Designing a nanobody against ribosome hibernation promoting factor

An exposed β-sheet bordered by helices poses a chemical problem: greasy side chains lie among acids and bases, and a binder has to cover the former without stranding the latter away from water. Such was the site on the target, ribosome hibernation promoting factor. The structures and binding effects described here, however believable, were predicted and not measured.

Target sequence: MQITIRGHHLSITPAIEENIRDRFTQMTKHIDQVNSMQVKLSKDHQLDKRSKKGSANHIAEAIVRLPGIELFAQASADDMYNAITKLTDKLKRQLDKHRKMQLDYQPMEILAT

Starting nanobody: QVQLQESGGGLVQAGGSLRLSCAASGSVSSIAAMGWYRQAPGKQREFVAISLSLFPFLAGSVKGRFTISRDNAKNTVYLQMNSLEPEDTAVYYCNVQQGDDDYWGQGTQVTVSA

Computed backbone of the complex, before any changes:
Amino acid sequence: MQITIRGHHLSITPAIEENIRDRFTQMTKHIDQVNSMQVKLSKDHQLDKRSKKGSANHIAEAIVRLPGIELFAQASADDMYNAITKLTDKLKRQLDKHRKMQLDYQPMEILAT
Amino acid sequence: QVQLQESGGGLVQAGGSLRLSCAASGSVSSIAAMGWYRQAPGKQREFVAISLSLFPFLAGSVKGRFTISRDNAKNTVYLQMNSLEPEDTAVYYCNVQQGDDDYWGQGTQVTVSA
Repeated sequence: MQITIRGHHLSITPAIEENIRDRFTQMTKHIDQVNSMQVKLSKDHQLDKRSKKGSANHIAEAIVRLPGIELFAQASADDMYNAITKLTDKLKRQLDKHRKMQLDYQPMEILAT
Repeated sequence: QVQLQESGGGLVQAGGSLRLSCAASGSVSSIAAMGWYRQAPGKQREFVAISLSLFPFLAGSVKGRFTISRDNAKNTVYLQMNSLEPEDTAVYYCNVQQGDDDYWGQGTQVTVSA
């Protein structure tokens, strides 16, 4: 499973990289096939300068490629680890919805009822 | 709040081209992700293309035929659709994501006749 991690206006530390790899591995542990995952982290210095309340200047984005489908999410928070947590929560909800849809569709069930 | 205005849909023959536009107004972040999803009758809404702040992504089924571009001065995202096929027939929705906020356009119909 390939996870590509890129930073824009911040350095990707070993701690951040390990956090991403661990959380994305746990998020996809029940998925039979994950083709690739791309993660982009950035910091918006404009939000830093102007927002003092609920500042959400750390942005995490990802695309998860499965056979036949691509899932995208973006999240932000006041620190990068919280942004990554929110990102994986959003992707997990999309992955769970995708799994439920596949389990609910069965051609034999349609024909038998 | 962000308001989205889509344009450019319509009827086109197979092999033809269309260009969709989506203008975003209001409190649009410079790092907003702007893109397109589509929904054909009886199907789930599916990802087509997105322009992250620095990176475009395209769905595998449209790679090589569609191009996404962005004019940040106008907060407008474009989807150039070439070599259109009947299977591309759908309602195309503009999507803007910024932080925890998720905005959708009303949709524009694209119909590709054989």

Residues are numbered sequentially along each chain, not by an antibody scheme. Every substitution was in the binder, and each variant was compared with the reference, the best design up to that point. At the start, binder A33, I50, L52 and Q97 surrounded target F72, while the CDR2 loop reached across the sheet toward target K40.

Variant 1. L52->F + D100->G. Binder L52 had rested against target E61 and F72, and D100, in CDR3, had formed salt bridges with the target's helical K86 and K90. The pair was computed to be unfavorable. No reliable binding geometry emerged; crowding by the ring or loss of the acid could have been responsible.

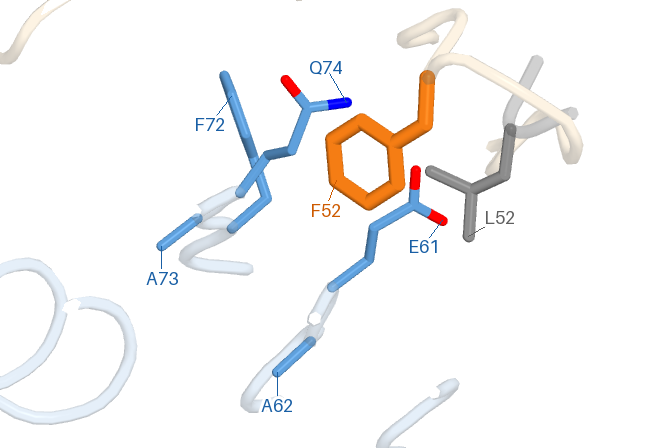
L52->F near target E61, F72 and Q74, with the old side chain gray, the new one orange and target residues blue. Here and below, any dashes link polar atoms that lie close in one sampled model; the description keeps to bonds found in a majority of the models.

Variant 2. S53->Y + A59->K. In CDR2, S53 had hydrogen-bonded to target K40, and A59 had only grazed target E70. This variant came out ahead in the prediction and became the reference. The binder settled into a shifted position, where Y53 hydrogen-bonded to target D44, lay against target I59 and made a backbone hydrogen bond to target E61. K59 found no lasting partner. Tyrosine's combination of a broad ring and a polar tip plausibly helped, though the substitutions were not separated.

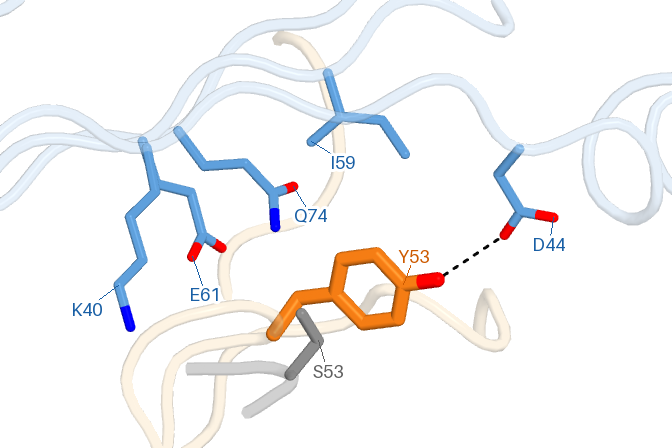
S53->Y among target K40, D44, I59 and E61.

Variant 3. S30->D + G99->N. S30, in CDR1, had no regular partner, whereas the backbone of G99 hydrogen-bonded to target Q74 and K90. The prediction put this variant behind. The binder docked differently, with neither new residue holding onto the target. Glycine may have allowed a close backbone approach that asparagine hindered.

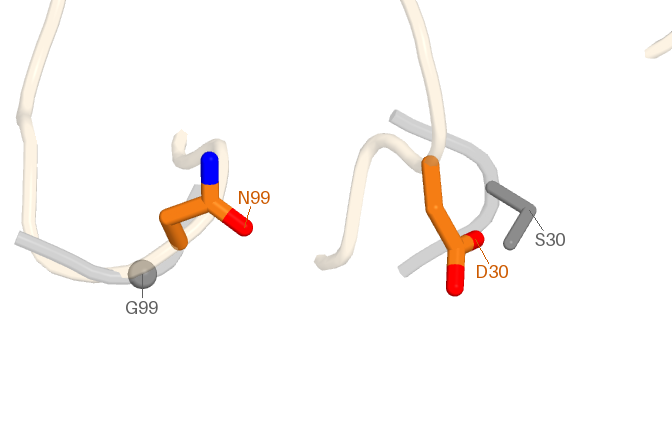
G99->N + S30->D, with the old binder superimposed on the new pose and no target residue near enough to draw.

Variant 4. F55->M + L58->Y. Binder F55 had spread over target Q38, V39, K40, E61 and I63, and L58 had touched target I63 and F72. Together the substitutions were computed to be unfavorable. M55 retained K40, Y58 made a backbone hydrogen bond to target R65, and binder K59 paired with target E70. However, binder L54 lost its backbone hydrogen bonds to target K40 and E61. In this setting, the gains apparently did not repay the looser fit along the sheet.

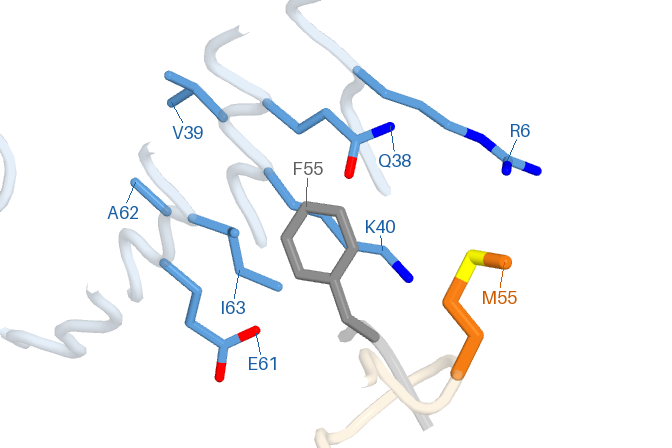
F55->M beside target Q38, V39, K40, E61 and I63.

Variant 5. Y53->S + F55->M. Binder Y53 had engaged target D44, I59 and E61, and F55 had covered the strands around target K40. The variant fell far behind in the prediction. It had no dependable pose, perhaps because removing both rings left CDR2 too little contact surface.

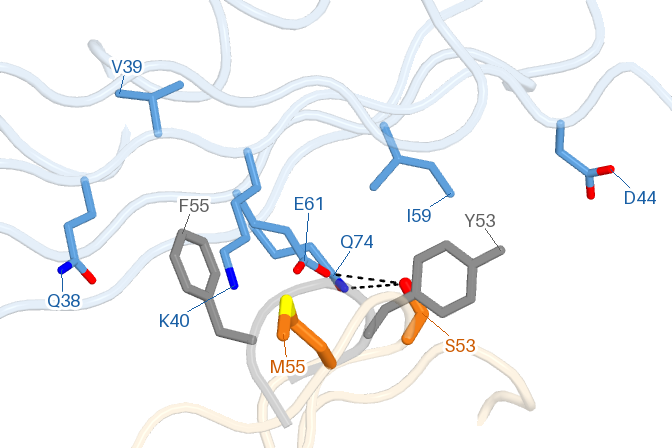
Y53->S + F55->M near target Q38, K40, D44, I59 and E61.

Variant 6. S29->K + D101->Y. Binder S29 had made no persistent contact, and D101 had just brushed target K90. The computed effect was unfavorable. Neither replacement engaged the target, and target F72 gained binder Q97 as a neighbor while losing L58. These contacts did not clearly explain the result.

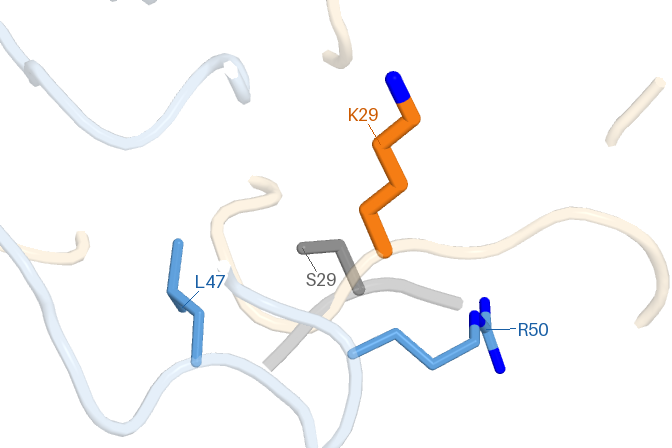
S29->K with target L47 and R50.

Variant 7. S30->K + A33->G. In CDR1, S30 had been without a stable partner, and A33 lay at the edge of contact with target Q74. This combination was computed to be strongly unfavorable. The complex could not be placed with confidence. Such light contacts explained little, although glycine might have loosened the loop.

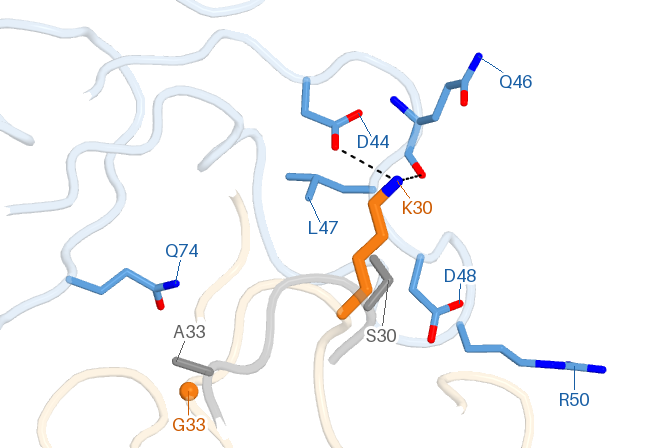
S30->K + A33->G near target D44, L47, R50 and Q74.

Variant 8. L52->G + F55->M. Binder L52 had leaned on target E61 and F72, and F55 on the patch from target Q38 to I63. The pair came out far ahead in the prediction and was carried forward. G52 scarcely reached E61, M55 touched K40, and binder L54 again lost its backbone hydrogen bonds. Elsewhere, binder A33 met target F72, framework F47 met target I63, and Y53 rested against target D44. Since F55->M had also appeared in variants that fell behind, glycine probably mattered, perhaps by letting the surrounding residues settle closer, but it was never tested alone.

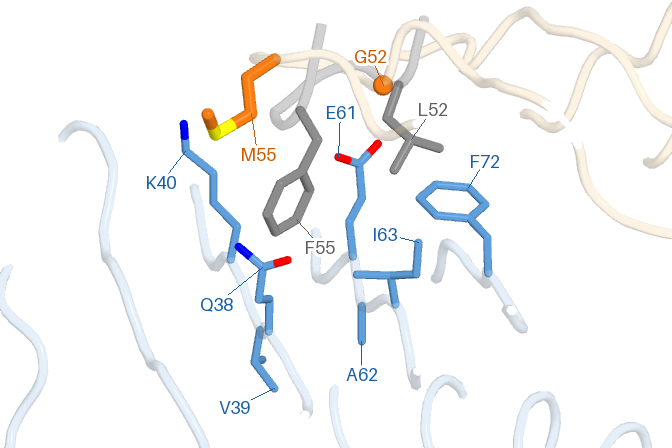
L52->G + F55->M beside target K40, E61, I63 and F72.

Variant 9. G52->H + Q97->W. Binder G52 had lightly touched target E61, and Q97, in CDR3, had lain against target F72. The prediction was strongly unfavorable, and no credible pose was found. Histidine may have refilled space better left open, or tryptophan may have disturbed the fit around F72.

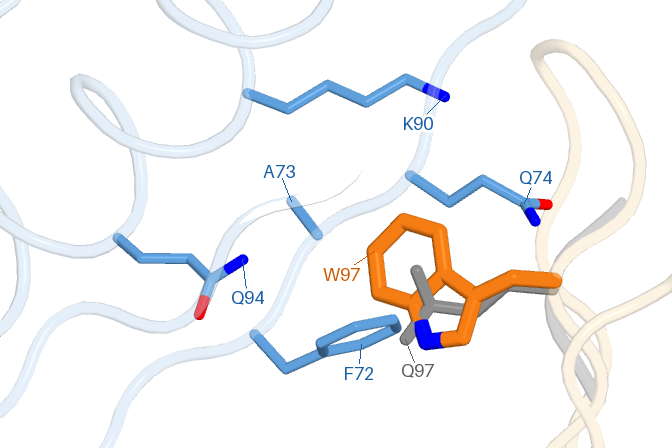
Q97->W near target F72, A73, Q74 and K90.

Variant 10. P56->T + L58->Y. Binder P56 had no consistent contact, and the backbone of L58 hydrogen-bonded to target R65. The variant was computed to be favorable and replaced the reference. Neither new residue held a contact, but binder L54 regained its backbone hydrogen bond to target K40 and touched target L41 and I59. The benefit therefore seemed indirect: removing proline's constraint may have let CDR2 lie better along the sheet. L58->Y had also been part of variant 4, so tyrosine was no general advantage.

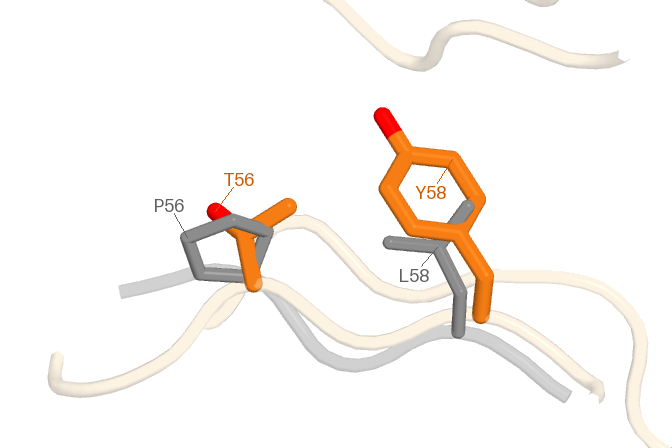
L58->Y + P56->T, with no target residue close enough to be shown.

Variant 11. L54->E + Q97->W. Binder L54 had nestled among target H8, K40, L41, S42, I59 and E61, with backbone hydrogen bonds to K40 and E61; Q97 had touched target F72. This pair came out far behind in the prediction. E54 kept only H8, K40 and the bond to E61, while W97 touched F72 and A73. A partly buried acid near E61 was a likely cost, although tryptophan, shared with variant 9, was also suspect.

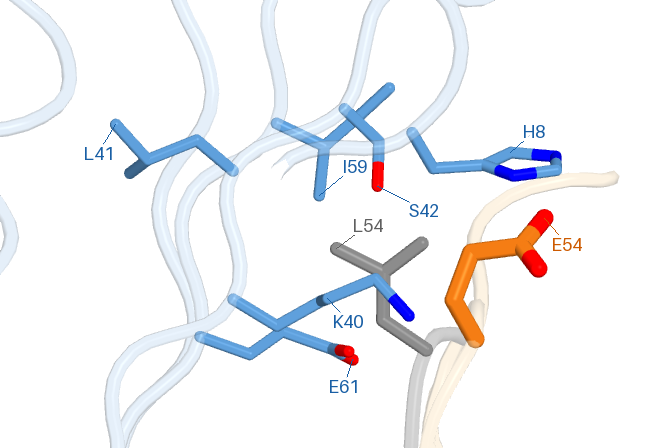
L54->E among target H8, K40, L41, S42, I59 and E61.

Variant 12. G52->R + K59->L. G52 had only skimmed target E61. In this reference, binder K59 formed a salt bridge with target E70 and hydrogen-bonded to the backbone of target G68. The change was computed to be highly unfavorable. The pose became uncertain: arginine probably needed too much room, and leucine could supply neither of lysine's polar interactions.

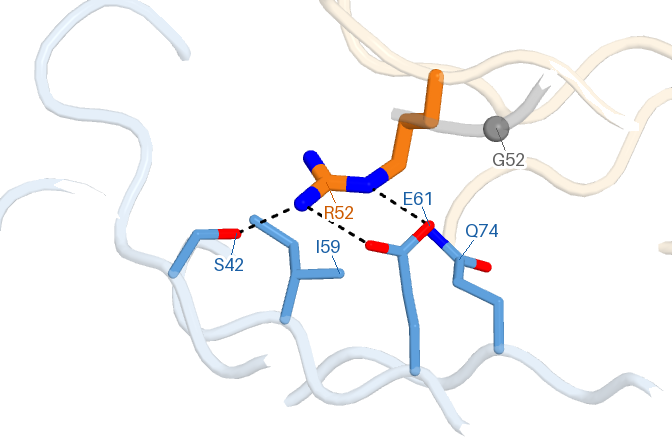
G52->R near target S42, I59, E61 and Q74.

Variant 13. I50->F + M55->E. Binder I50 had touched target F72. M55 by now contacted target K40, E61, A62, I63 and F72, with a backbone hydrogen bond to E61. In the prediction, the variant came out behind. The binder moved, F50 stayed against F72, and E55 formed salt bridges with target R6 and K40, while binder L54 lost hold of target K40 and L41. Exposed ion pairs compete with water and may have been a poor trade for nonpolar burial.

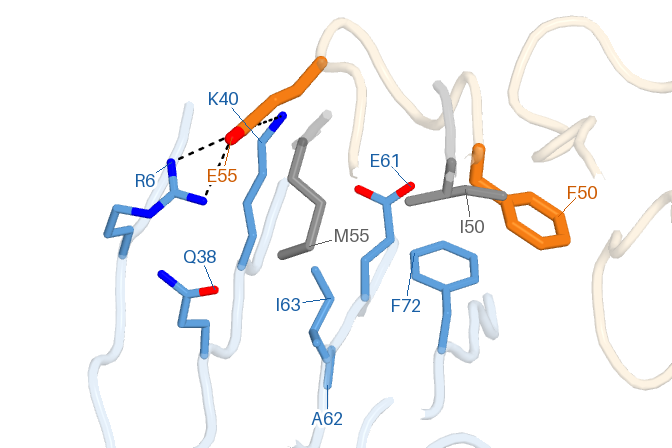
I50->F + M55->E with target R6, K40, E61, I63 and F72.

Variant 14. A33->H + Y53->D. Binder A33 had sat against target F72, and Y53 had spanned target D44, I59 and E61. The computed outcome was markedly unfavorable. No trustworthy complex resulted. Aspartate would have faced the target's acids, and histidine may have crowded F72.

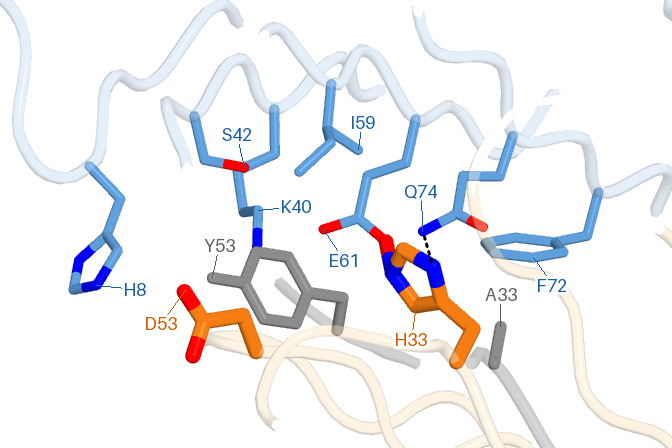
A33->H + Y53->D near target I59, E61, F72 and Q74.

Variant 15. I50->V + Y53->G. I50 had contacted target F72, while Y53 bonded to target D44 and E61 and covered target I59. The variant finished behind in the prediction. V50 still reached F72 and G53 kept the backbone bond to E61, but the D44 and I59 contacts vanished, and binder M55 left target I63 and F72. The ring thus seemed useful, though docking was possible without it.

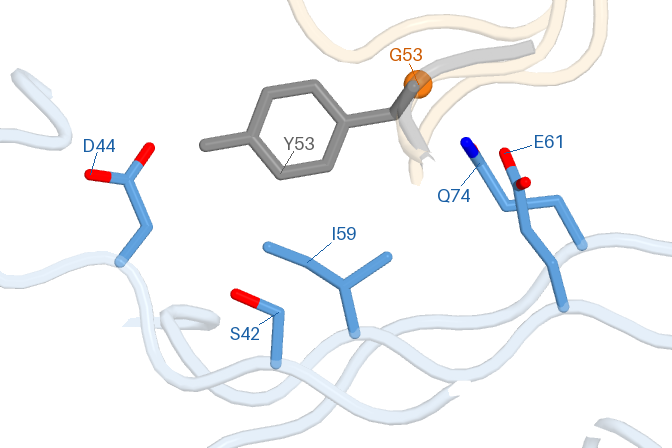
Y53->G beside target D44, I59 and E61.

Variant 16. F57->D + K59->A. Binder F57 had lain on target I63 and R65, and K59 had engaged target G68 and E70. These substitutions were computed to be very unfavorable. D57 still touched I63 and formed a salt bridge with R65, but sat close to the like-charged E70, and A59 made no lasting contact. Repulsion and the lost lysine pairing probably outweighed the new bridge.

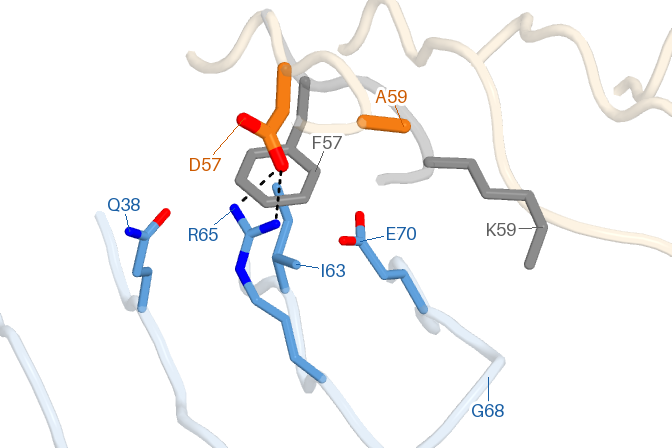
F57->D + K59->A near target I63, R65, G68 and E70.

The best design was variant 10, which came out far ahead of the start in the prediction and had a confidently modelled interface. It carried L52->G + S53->Y + F55->M + P56->T + L58->Y + A59->K, all in CDR2.

Final nanobody: QVQLQESGGGLVQAGGSLRLSCAASGSVSSIAAMGWYRQAPGKQREFVAISGYLMTFYKGSVKGRFTISRDNAKNTVYLQMNSLEPEDTAVYYCNVQQGDDDYWGQGTQVTVSA

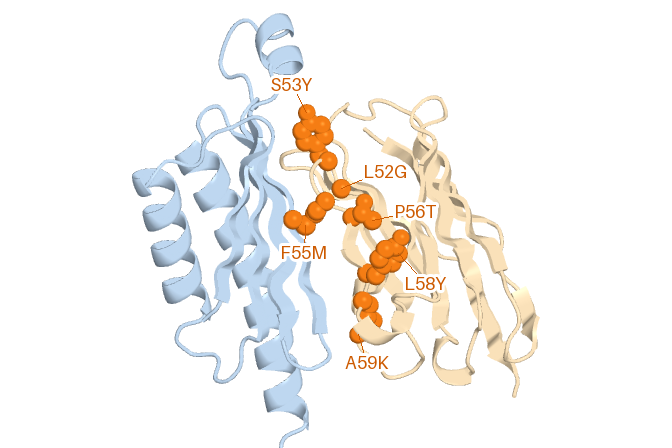
The whole final complex, with the target pale blue, the binder pale orange and side chains that differ from the start as orange spheres.

The predictions favored a binder whose CDR2 lay close along the sheet, with backbone hydrogen bonds to target K40 and E61. Because substitutions came in pairs, each positional preference remains an inference. The favored loop had glycine at 52, tyrosine at 53 reaching target D44 and I59, leucine at 54, methionine at 55 in the company of that glycine, and phenylalanine at 57 over target I63 and R65. Binder A33, F47, I50 and Q97 enclosed target F72. Charge was best placed at the rim, where binder K59 met target E70 and binder D100 met target K86, beside the backbone contacts of binder G99. The predictions argued against bulk at binder 52, tryptophan at 97, replacing A33, and acids at 53, 54, 55 or 57, even where an acid gained a salt bridge.